# Nanobody design against a Nocardia TetR family regulator

The target was a TetR family transcriptional regulator C-terminal domain-containing protein from Nocardia.

Target sequence: MGPTATRVGGERLAAVIEKITASRPAQQWLDALIGWWVNALETSSFRTGCPIVGAALAESEPGVQAAAGAVFADWHEKLGSAMETAGLPAEESASLASFVFSAMEGAIVQARAMKSTQPLVDAQQQLGVLFDHYLGAAK

Starting nanobody, numbered sequentially along the chain: QVQLQESGGGLVQAGGSLRLSCAVSGITNGKYSVYWYRQAPGKQRELVAIIFFNGGTKYADSAKGRFTISRDNTKNTVYLQMDNLKPEDTAVYYCNADYNGDYYWGQGTQVTVSS

Co-folded model of the target and the binder:
């Protein structure tokens, strides 16, 4: 997988993030994102995860790793900007968006290895508490 | 194509009960969450209850202890059991499904609680 293929692979989730944040109230965004991954994992019988994680770990491919870094940055920006527009504090929006993807990617890695969506279910529950905190503070 | 059809609304006296149904068609494989919202005249639409894709549930404070959301997977239908109804529960109730990155609304069902 080259740098261009890595960037193209990232565009699928970027489009999903944009669709979700444009169409739903903010309190539904986390459920929608995690639910999307649950269905993707179950549909592939846990054979397919996030292709960007593989790209990020390609130590012999610095161009691929850099493209993966750019994809993560784009995802953080899209969700963080949506959170800010929804009324969450600007400083917390950037940090929260980064953390959401950190937790979600870790859950996907574990879900593949364990052949179970339970890590994503647990991530939804715990991140949901955090989301409700910030959404309550905003309004 | 995914479609949601609410039913079970109507007129009921305070203290009474109703069971709303949200029949989901067009989702044959995969998991989805269902949200019940309500909107009274002149008010913003508000969340009432959620049943998540994994079966977990969550309730708005106004619904806790009185309303129960449940799912029958064999009928692909989500229910909202509403007990001890109050006049302030009067609203149009909407179900909403979130599936695979897409977001669907039903047409709504009127619930009217008389004093």
């Amino acid at each position: 997988m080259g740098p261009t293929a890595t960037r193209v692979g990232g565009e699928r989730l970027a489009a999903v993030i944009e669709k979700i944040t444009a169409s739903r109230p903010a309190q539904q965004w986390l459920d929608a994102l995690i639910g999307w991954w649950v269905n993707a994992l179950e549909t592939s019988s846990f054979r397919t995860g996030c292709p960007i994680v593989g790209a990020a770990l390609a130590e012999s491919e610095p161009g691929v790793q850099a493209a993966a870094g750019a994809v993560f940055a784009d995802w953080h920006e899209k969700l963080g900007s949506a959170m800010e527009t929804a009324g969450l504090p600007a400083e917390e929006s950037a940090s929260l968006a980064s953390f959401v993807f950190s937790a979600m990617e870790g859950a996907i890695v574990q879900a593949r290895a364990m052949k179970s969506t339970q890590p994503l279910v647990d991530a939804q529950q715990q991140l949901g508490v955090l989301f409700d905190h910030y959404l309550g503070a905003a309004k | 194509q995914v479609q949601l059809q609410e039913s079970g609304g109507g007129l009921v006296q305070a203290g009474g009960s109703l069971r709303l149904s949200c029949a989901v068609s067009g989702i044959t494989n995969g998991k989805y969450s269902v949200y019940w919202y309500r909107q009274a005249p002149g008010k913003q639409r508000e969340l009432v209850a959620i049943i998540f894709f994994n079966g977990g549930t969550k309730y708005a404070d106004s619904a806790k202890g009185r309303f129960t959301i449940s799912r029958d997977n064999t009928k692909n239908t989500v229910y909202l059991q509403m007990d001890n109804l109050k006049p302030e529960d009067t609203a149009v109730y909407y179900c909403n499904a979130d599936y695979n990155g897409d977001y669907y609304w039903g047409q709504g069902t009127q619930v009217t609680v008389s004093s």

All structures described here were computer models, and all binding outcomes were predictions drawn from them, not measurements.

## The CDR3 and CDR2 loops

Gly101→Leu, in the nanobody's CDR3, was predicted to be tolerated, with no real gain. Leucine kept glycine's backbone hydrogen bond to the target's Arg24 and added packing against its Val16, Lys19, Ile20 and Trp36. However, the binder's Tyr103 lost its hold on target Gln28, which may have offset the extra burial. The starting design remained the incumbent, meaning the best design so far.

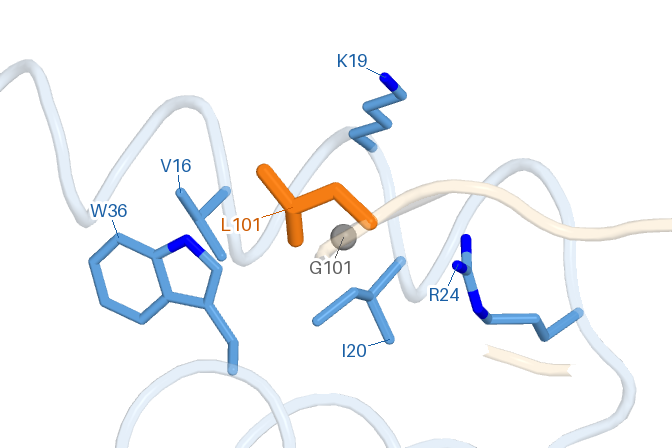
Gly101→Leu near target Val16, Lys19, Ile20, Arg24 and Trp36, with the old side chain in gray, the new one in orange and target residues in blue. These views use one predicted model apiece and draw its polar contacts as dashes; some don't hold up in repeat predictions, and the text doesn't count them.

With Asn54→Leu in CDR2, computed binding went down. Asparagine had rested against the target's Val121, and leucine reached its Val38 and Gln124 as well. But the binder's Phe53 came away from target Ile34 and Gln124, and its Lys31 lost a backbone hydrogen bond to target Asn39. Leucine may have gained its contacts at its neighbors' expense, and it was dropped.

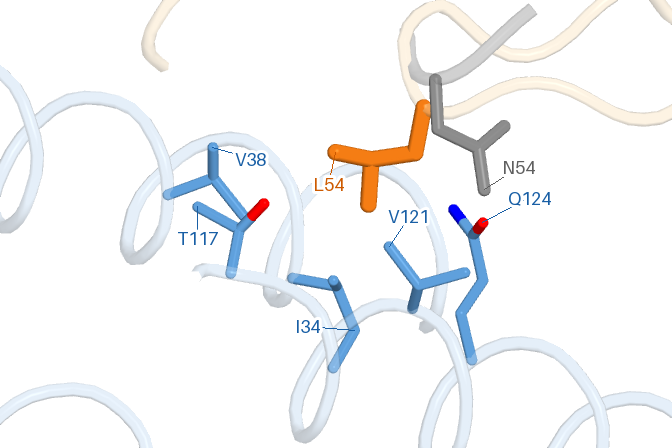
Asn54→Leu with target Ile34, Val38, Thr117, Val121 and Gln124.

Asp98→Glu in CDR3 was predicted to stabilize the complex. Aspartate had formed a salt bridge with the target's Arg24 and packed on its Ala32, but sat close to the like charge of target Asp31. Glutamate kept both useful contacts, avoided that close approach and hydrogen-bonded to target Gln28, while the binder's Tyr103 gave up its own bond there. The extra methylene probably placed the charge better. This variant became the incumbent.

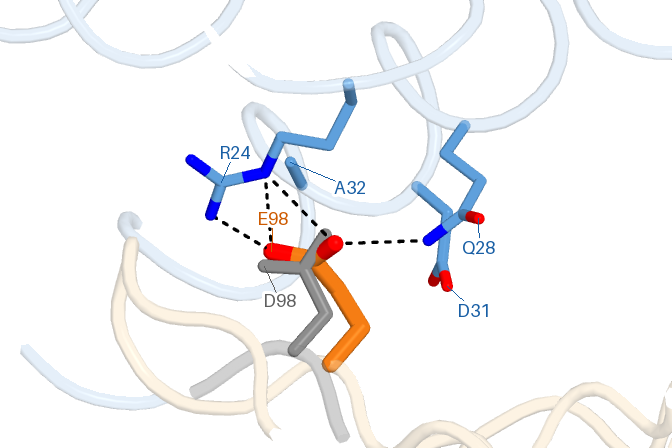
Asp98→Glu among target Arg24, Gln28, Asp31 and Ala32.

The CDR2 change Phe52→Pro was computed to be unfavorable. The phenyl ring had lain against the target's Asp31, whereas proline made no lasting contact, and the binder's Phe53 lost target Ile34. Proline both removes the aromatic surface and restricts the backbone, and either could have unsettled the loop. Phe52 stayed.

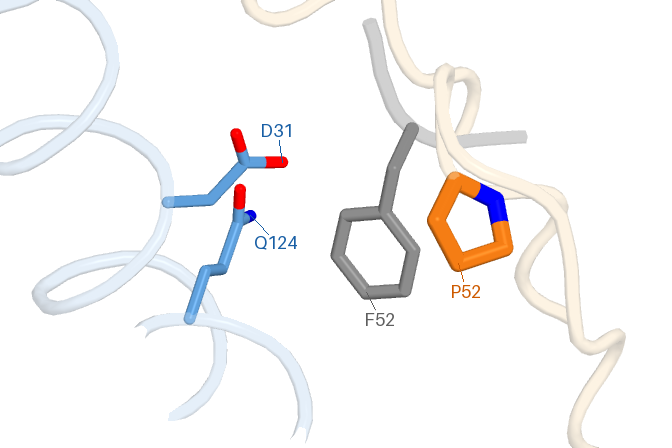
Phe52→Pro beside target Asp31 and Gln124.

## Around the target's Arg24, Asn39 and Val121

A variant combining Asn54→Lys and Tyr103→Phe was much less likely to bind, by the model, and was discarded. In the incumbent, Asn54 touched the target's Val121, while Tyr103 packed on its Ser23 and Arg24 and hydrogen-bonded to the Ser23 backbone. The variant could not be placed reliably on the target. A charge beside a valine and a missing hydroxyl were both plausible costs, but their effects could not be separated.

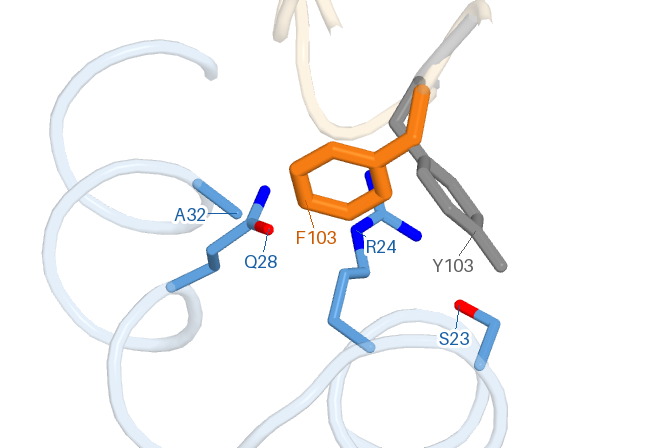
Tyr103→Phe, with the variant laid onto the earlier design's pose, near target Ser23, Arg24, Gln28 and Ala32.

Tyr99→Arg in CDR3 was predicted to destabilize the complex. Tyrosine had only grazed the target's Asn39, and arginine found no steady partner. The binder's Gly101 also lost a backbone hydrogen bond to target Lys19. The direct contacts explained little, though the tyrosine, which was retained, may have supported the loop's shape.

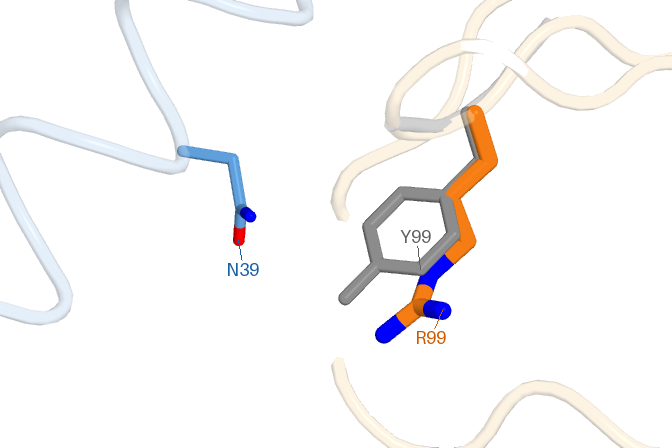
Tyr99→Arg near target Asn39.

Pairing Asn54→Leu with Tyr103→Thr left computed binding about level, so the incumbent stood. Leucine added the target's Val38 to the existing Val121 contact, while threonine kept the packing on target Arg24 but lost Ser23. The binder's Phe53 again shifted, leaving target Ile34, Val121 and Gln124 for Gly35. Leucine alone had been unfavorable, but that was before Glu98, so threonine could not be credited with a rescue.

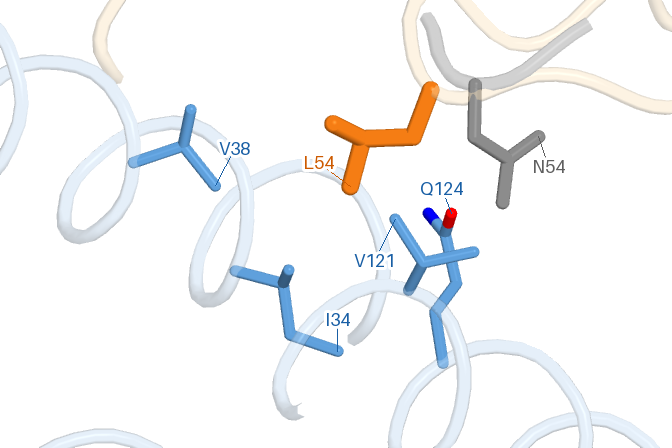
Asn54→Leu with target Ile34, Val38, Val121 and Gln124.

Glu98→Lys was predicted to be severely damaging and was rejected. Glutamate had linked the target's Arg24, Gln28 and Ala32, and with lysine the model found no convincing arrangement of the complex. The likely reason was charge reversal, which would replace the salt bridge to Arg24 with repulsion.

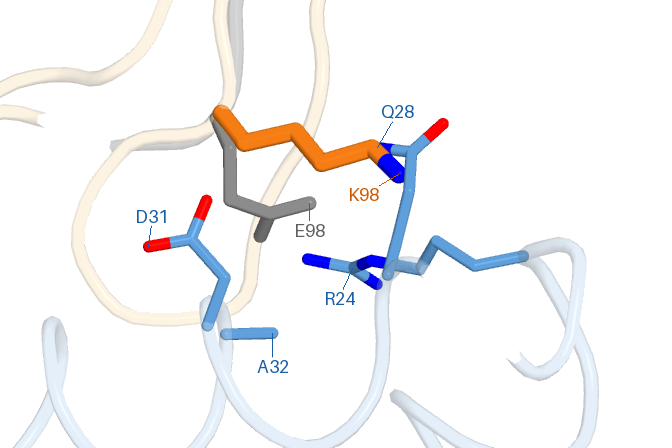
Glu98→Lys, with the variant laid onto the earlier design's pose, among target Arg24, Gln28, Asp31 and Ala32.

The model treated Tyr103→Gln as roughly neutral. Glutamine preserved the hydrogen bond to the target's Ser23 backbone and the packing on its Arg24, giving up only the packing on Ser23. An aromatic ring therefore seemed dispensable here, although the incumbent kept its tyrosine.

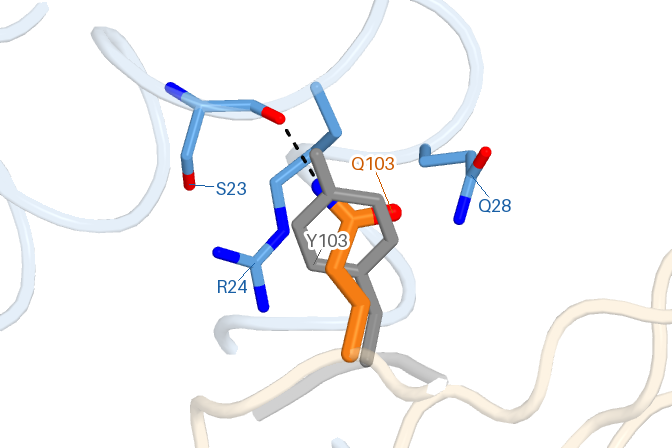
Tyr103→Gln beside target Ser23, Arg24 and Gln28.

Computed binding went up with Phe53→Trp in CDR2. Phenylalanine had packed against the target's Ile34, Val38, Val121 and Gln124, a largely nonpolar helical patch. Tryptophan kept the aliphatic contacts, extended to target Thr117 and hydrogen-bonded to Gln124, and the binder's Lys31 regained its backbone bond to target Asn39. A larger ring carrying a hydrogen-bond donor appeared to suit a greasy patch with a polar edge. This variant took over as the incumbent.

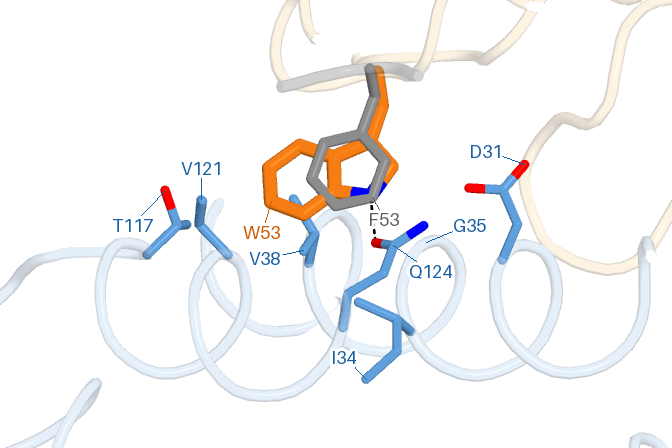
Phe53→Trp against target Asp31, Ile34, Gly35, Val38, Thr117, Val121 and Gln124.

Tyr103→Asp was computed to be strongly unfavorable and was not kept. Aspartate formed a salt bridge with the target's Arg24, but gave up tyrosine's packing there and its hydrogen bond to the Ser23 backbone. Farther away, the binder's Tyr35 lost packing on target Asp31, and its Trp53 left target Thr117. Since neutral glutamine had been tolerated, the problem may have been adding another acid near the binder's Glu98 and Asp102.

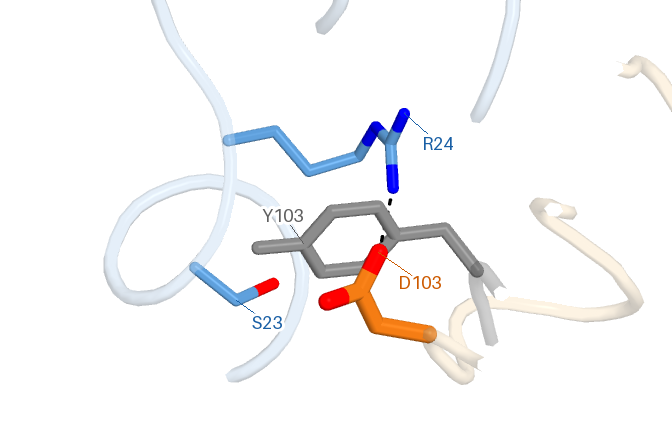
Tyr103→Asp beside target Ser23 and Arg24.

## CDR1 and its neighboring loops

Together, Gly30→Leu in CDR1 and Asn100→Leu in CDR3 sent computed binding sharply down, and neither was adopted. Gly30 had only brushed the target's Asn39, and its replacement made no persistent contact. Leu100 still packed on Asn39 but could not make asparagine's hydrogen bond, and the binder's Lys31 lost its backbone bond to the same residue. Lost polar contacts or the loss of glycine's flexibility could have been responsible.

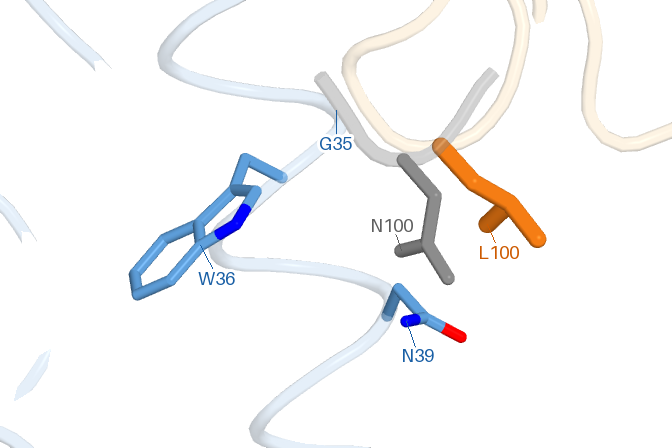
Asn100→Leu near target Gly35, Trp36 and Asn39.

Lys31→Leu in CDR1, made together with Asn54→Tyr, was predicted to be advantageous. Leucine gave up lysine's salt bridge to the target's Glu42, but packed on its Val38, Asn39 and Glu42 and kept the backbone bond to Asn39. Tyrosine widened the contact at position 54 from target Val121 to Gln124 and Gln125. The binder's Asn29 also replaced Asn100 as a hydrogen-bond partner for Asn39. Broader packing plausibly outweighed the lost ion pair, though neither change was tested alone. Both entered the incumbent.

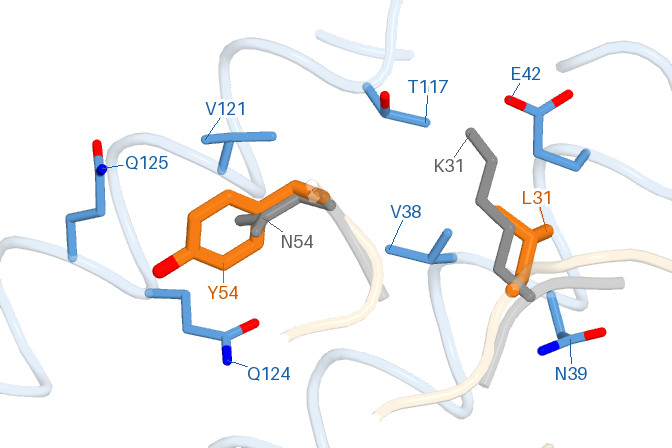
Lys31→Leu and Asn54→Tyr with target Val38, Asn39, Glu42, Thr117, Val121, Gln124 and Gln125.

Asn29→Thr in CDR1 made little predicted difference, and the incumbent was unchanged. Asparagine's hydrogen bond to the target's Asn39 gave way to a glancing contact, while the binder's Trp53 picked up target Leu120. That hydrogen bond apparently contributed little, or its loss was compensated.

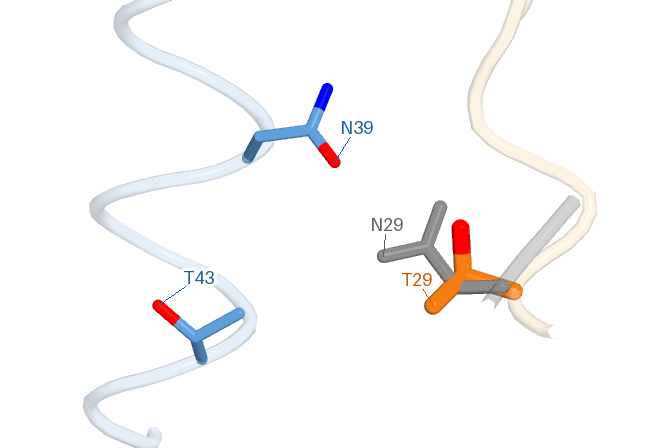
Asn29→Thr near target Asn39 and Thr43.

## The CDR2 side of the interface

Trp53→Val made the nanobody less likely to bind, by the model. Tryptophan had covered the target's Val38, Thr117 and Val121 and bonded to its Gln124, whereas valine scarcely reached Val121 and Gln124. The binder's Leu31 also lost its contact with target Val38 and its backbone bond to Asn39. Hydrophobicity without reach seemed insufficient, and Trp53 remained.

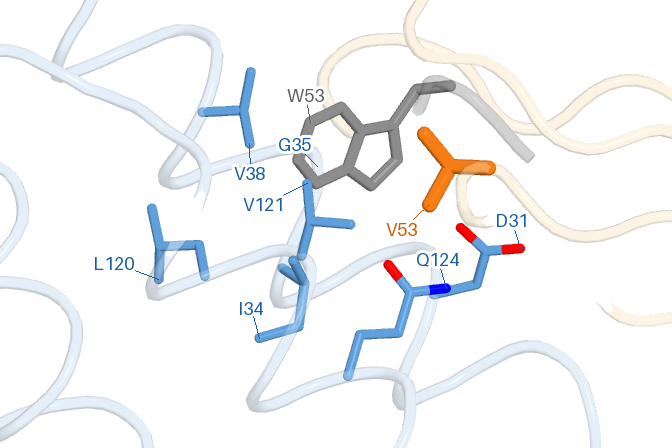
Trp53→Val with target Asp31, Ile34, Gly35, Val38, Leu120, Val121 and Gln124.

Lys58→Arg in CDR2 was predicted to be tolerated, without displacing the incumbent. Both side chains formed a salt bridge with the target's Asp132, suggesting that either long, positively charged residue could do the job.

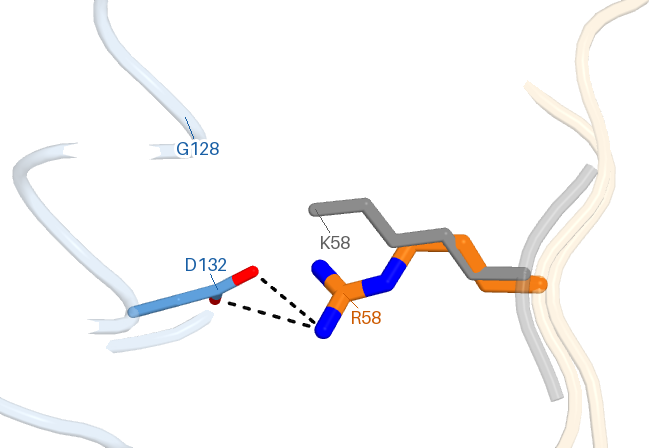
Lys58→Arg near target Gly128 and Asp132.

The combination of Tyr54→Phe and Gly101→Asp was predicted to destabilize the complex greatly and was set aside. Tyr54 had packed on the target's Val121, Gln124 and Gln125, and Gly101 had made backbone hydrogen bonds to its Lys19 and Arg24. No trustworthy pose emerged for the variant. Leucine had fitted at 101 in the starting design, so aspartate's charge near a nonpolar patch was a likelier problem than its bulk, but the lost tyrosine hydroxyl could also have mattered.

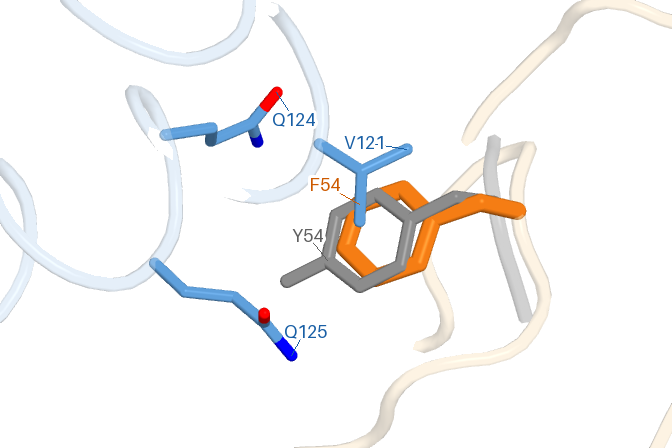
Tyr54→Phe, with the variant laid onto the earlier design's pose, beside target Val121, Gln124 and Gln125.

With Phe52→Tyr, computed binding hardly moved, and the incumbent held. Tyrosine lay against the target's Asp31 as phenylalanine had, and its hydroxyl gained no hydrogen bond to the target. Taken with the proline variant, this suggested that either aromatic ring was adequate here.

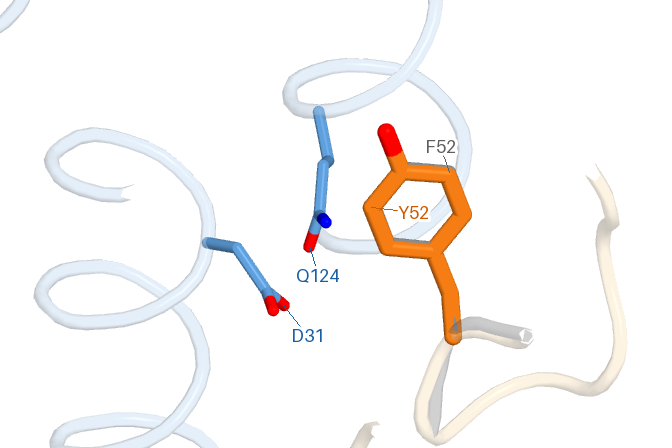
Phe52→Tyr beside target Asp31 and Gln124.

## What this target wants from a binder

The best design carried Lys31→Leu, Phe53→Trp, Asn54→Tyr and Asp98→Glu. Its interface was modeled with confidence, and it was predicted to be far more likely to bind than the starting nanobody.

Final sequence: QVQLQESGGGLVQAGGSLRLSCAVSGITNGLYSVYWYRQAPGKQRELVAIIFWYGGTKYADSAKGRFTISRDNTKNTVYLQMDNLKPEDTAVYYCNAEYNGDYYWGQGTQVTVSS

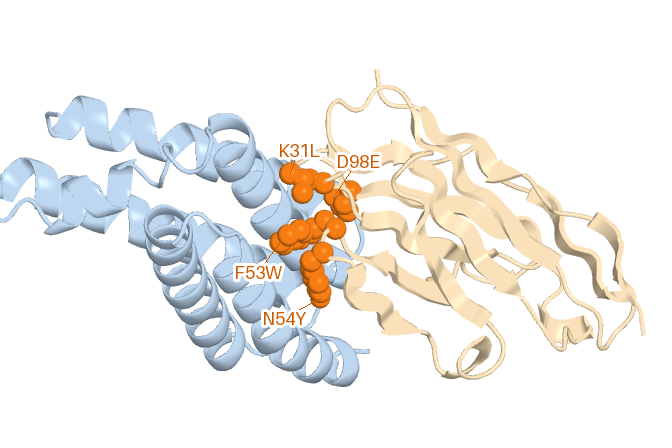
The whole final complex, with the target in pale blue, the binder in pale orange and the side chains that differ from the start as orange spheres.

The predictions favored broad coverage of the target's helical patch around Val38, Val121 and Gln124. Binder position 53 did best with tryptophan, and Tyr54 and Leu31, supported only as a pair, extended that coverage. Position 52 accepted either aromatic tried against target Asp31.

At the target's Arg24, the predictions favored an acid at binder position 98, with glutamate preferred to aspartate. Position 103 accepted tyrosine or glutamine, both neutral and able to bond to the target's Ser23 backbone, and position 58 accepted lysine or arginine opposite target Asp132. The binder's Ser33, Tyr35, Tyr37 and Asn96 hydrogen-bonded to target Asp31 or Gln28, and its Asp102 paired with target Lys19, but these positions were never varied.

The predictions argued against proline at binder position 52, valine at 53, lysine at 98, arginine at 99 and aspartate at 103. Lys54 with Phe103, Leu30 with Leu100, and Phe54 with Asp101 were all strongly disfavored as pairs. Extra packing or a new salt bridge did not guarantee a computed gain, particularly when existing contacts were lost in exchange.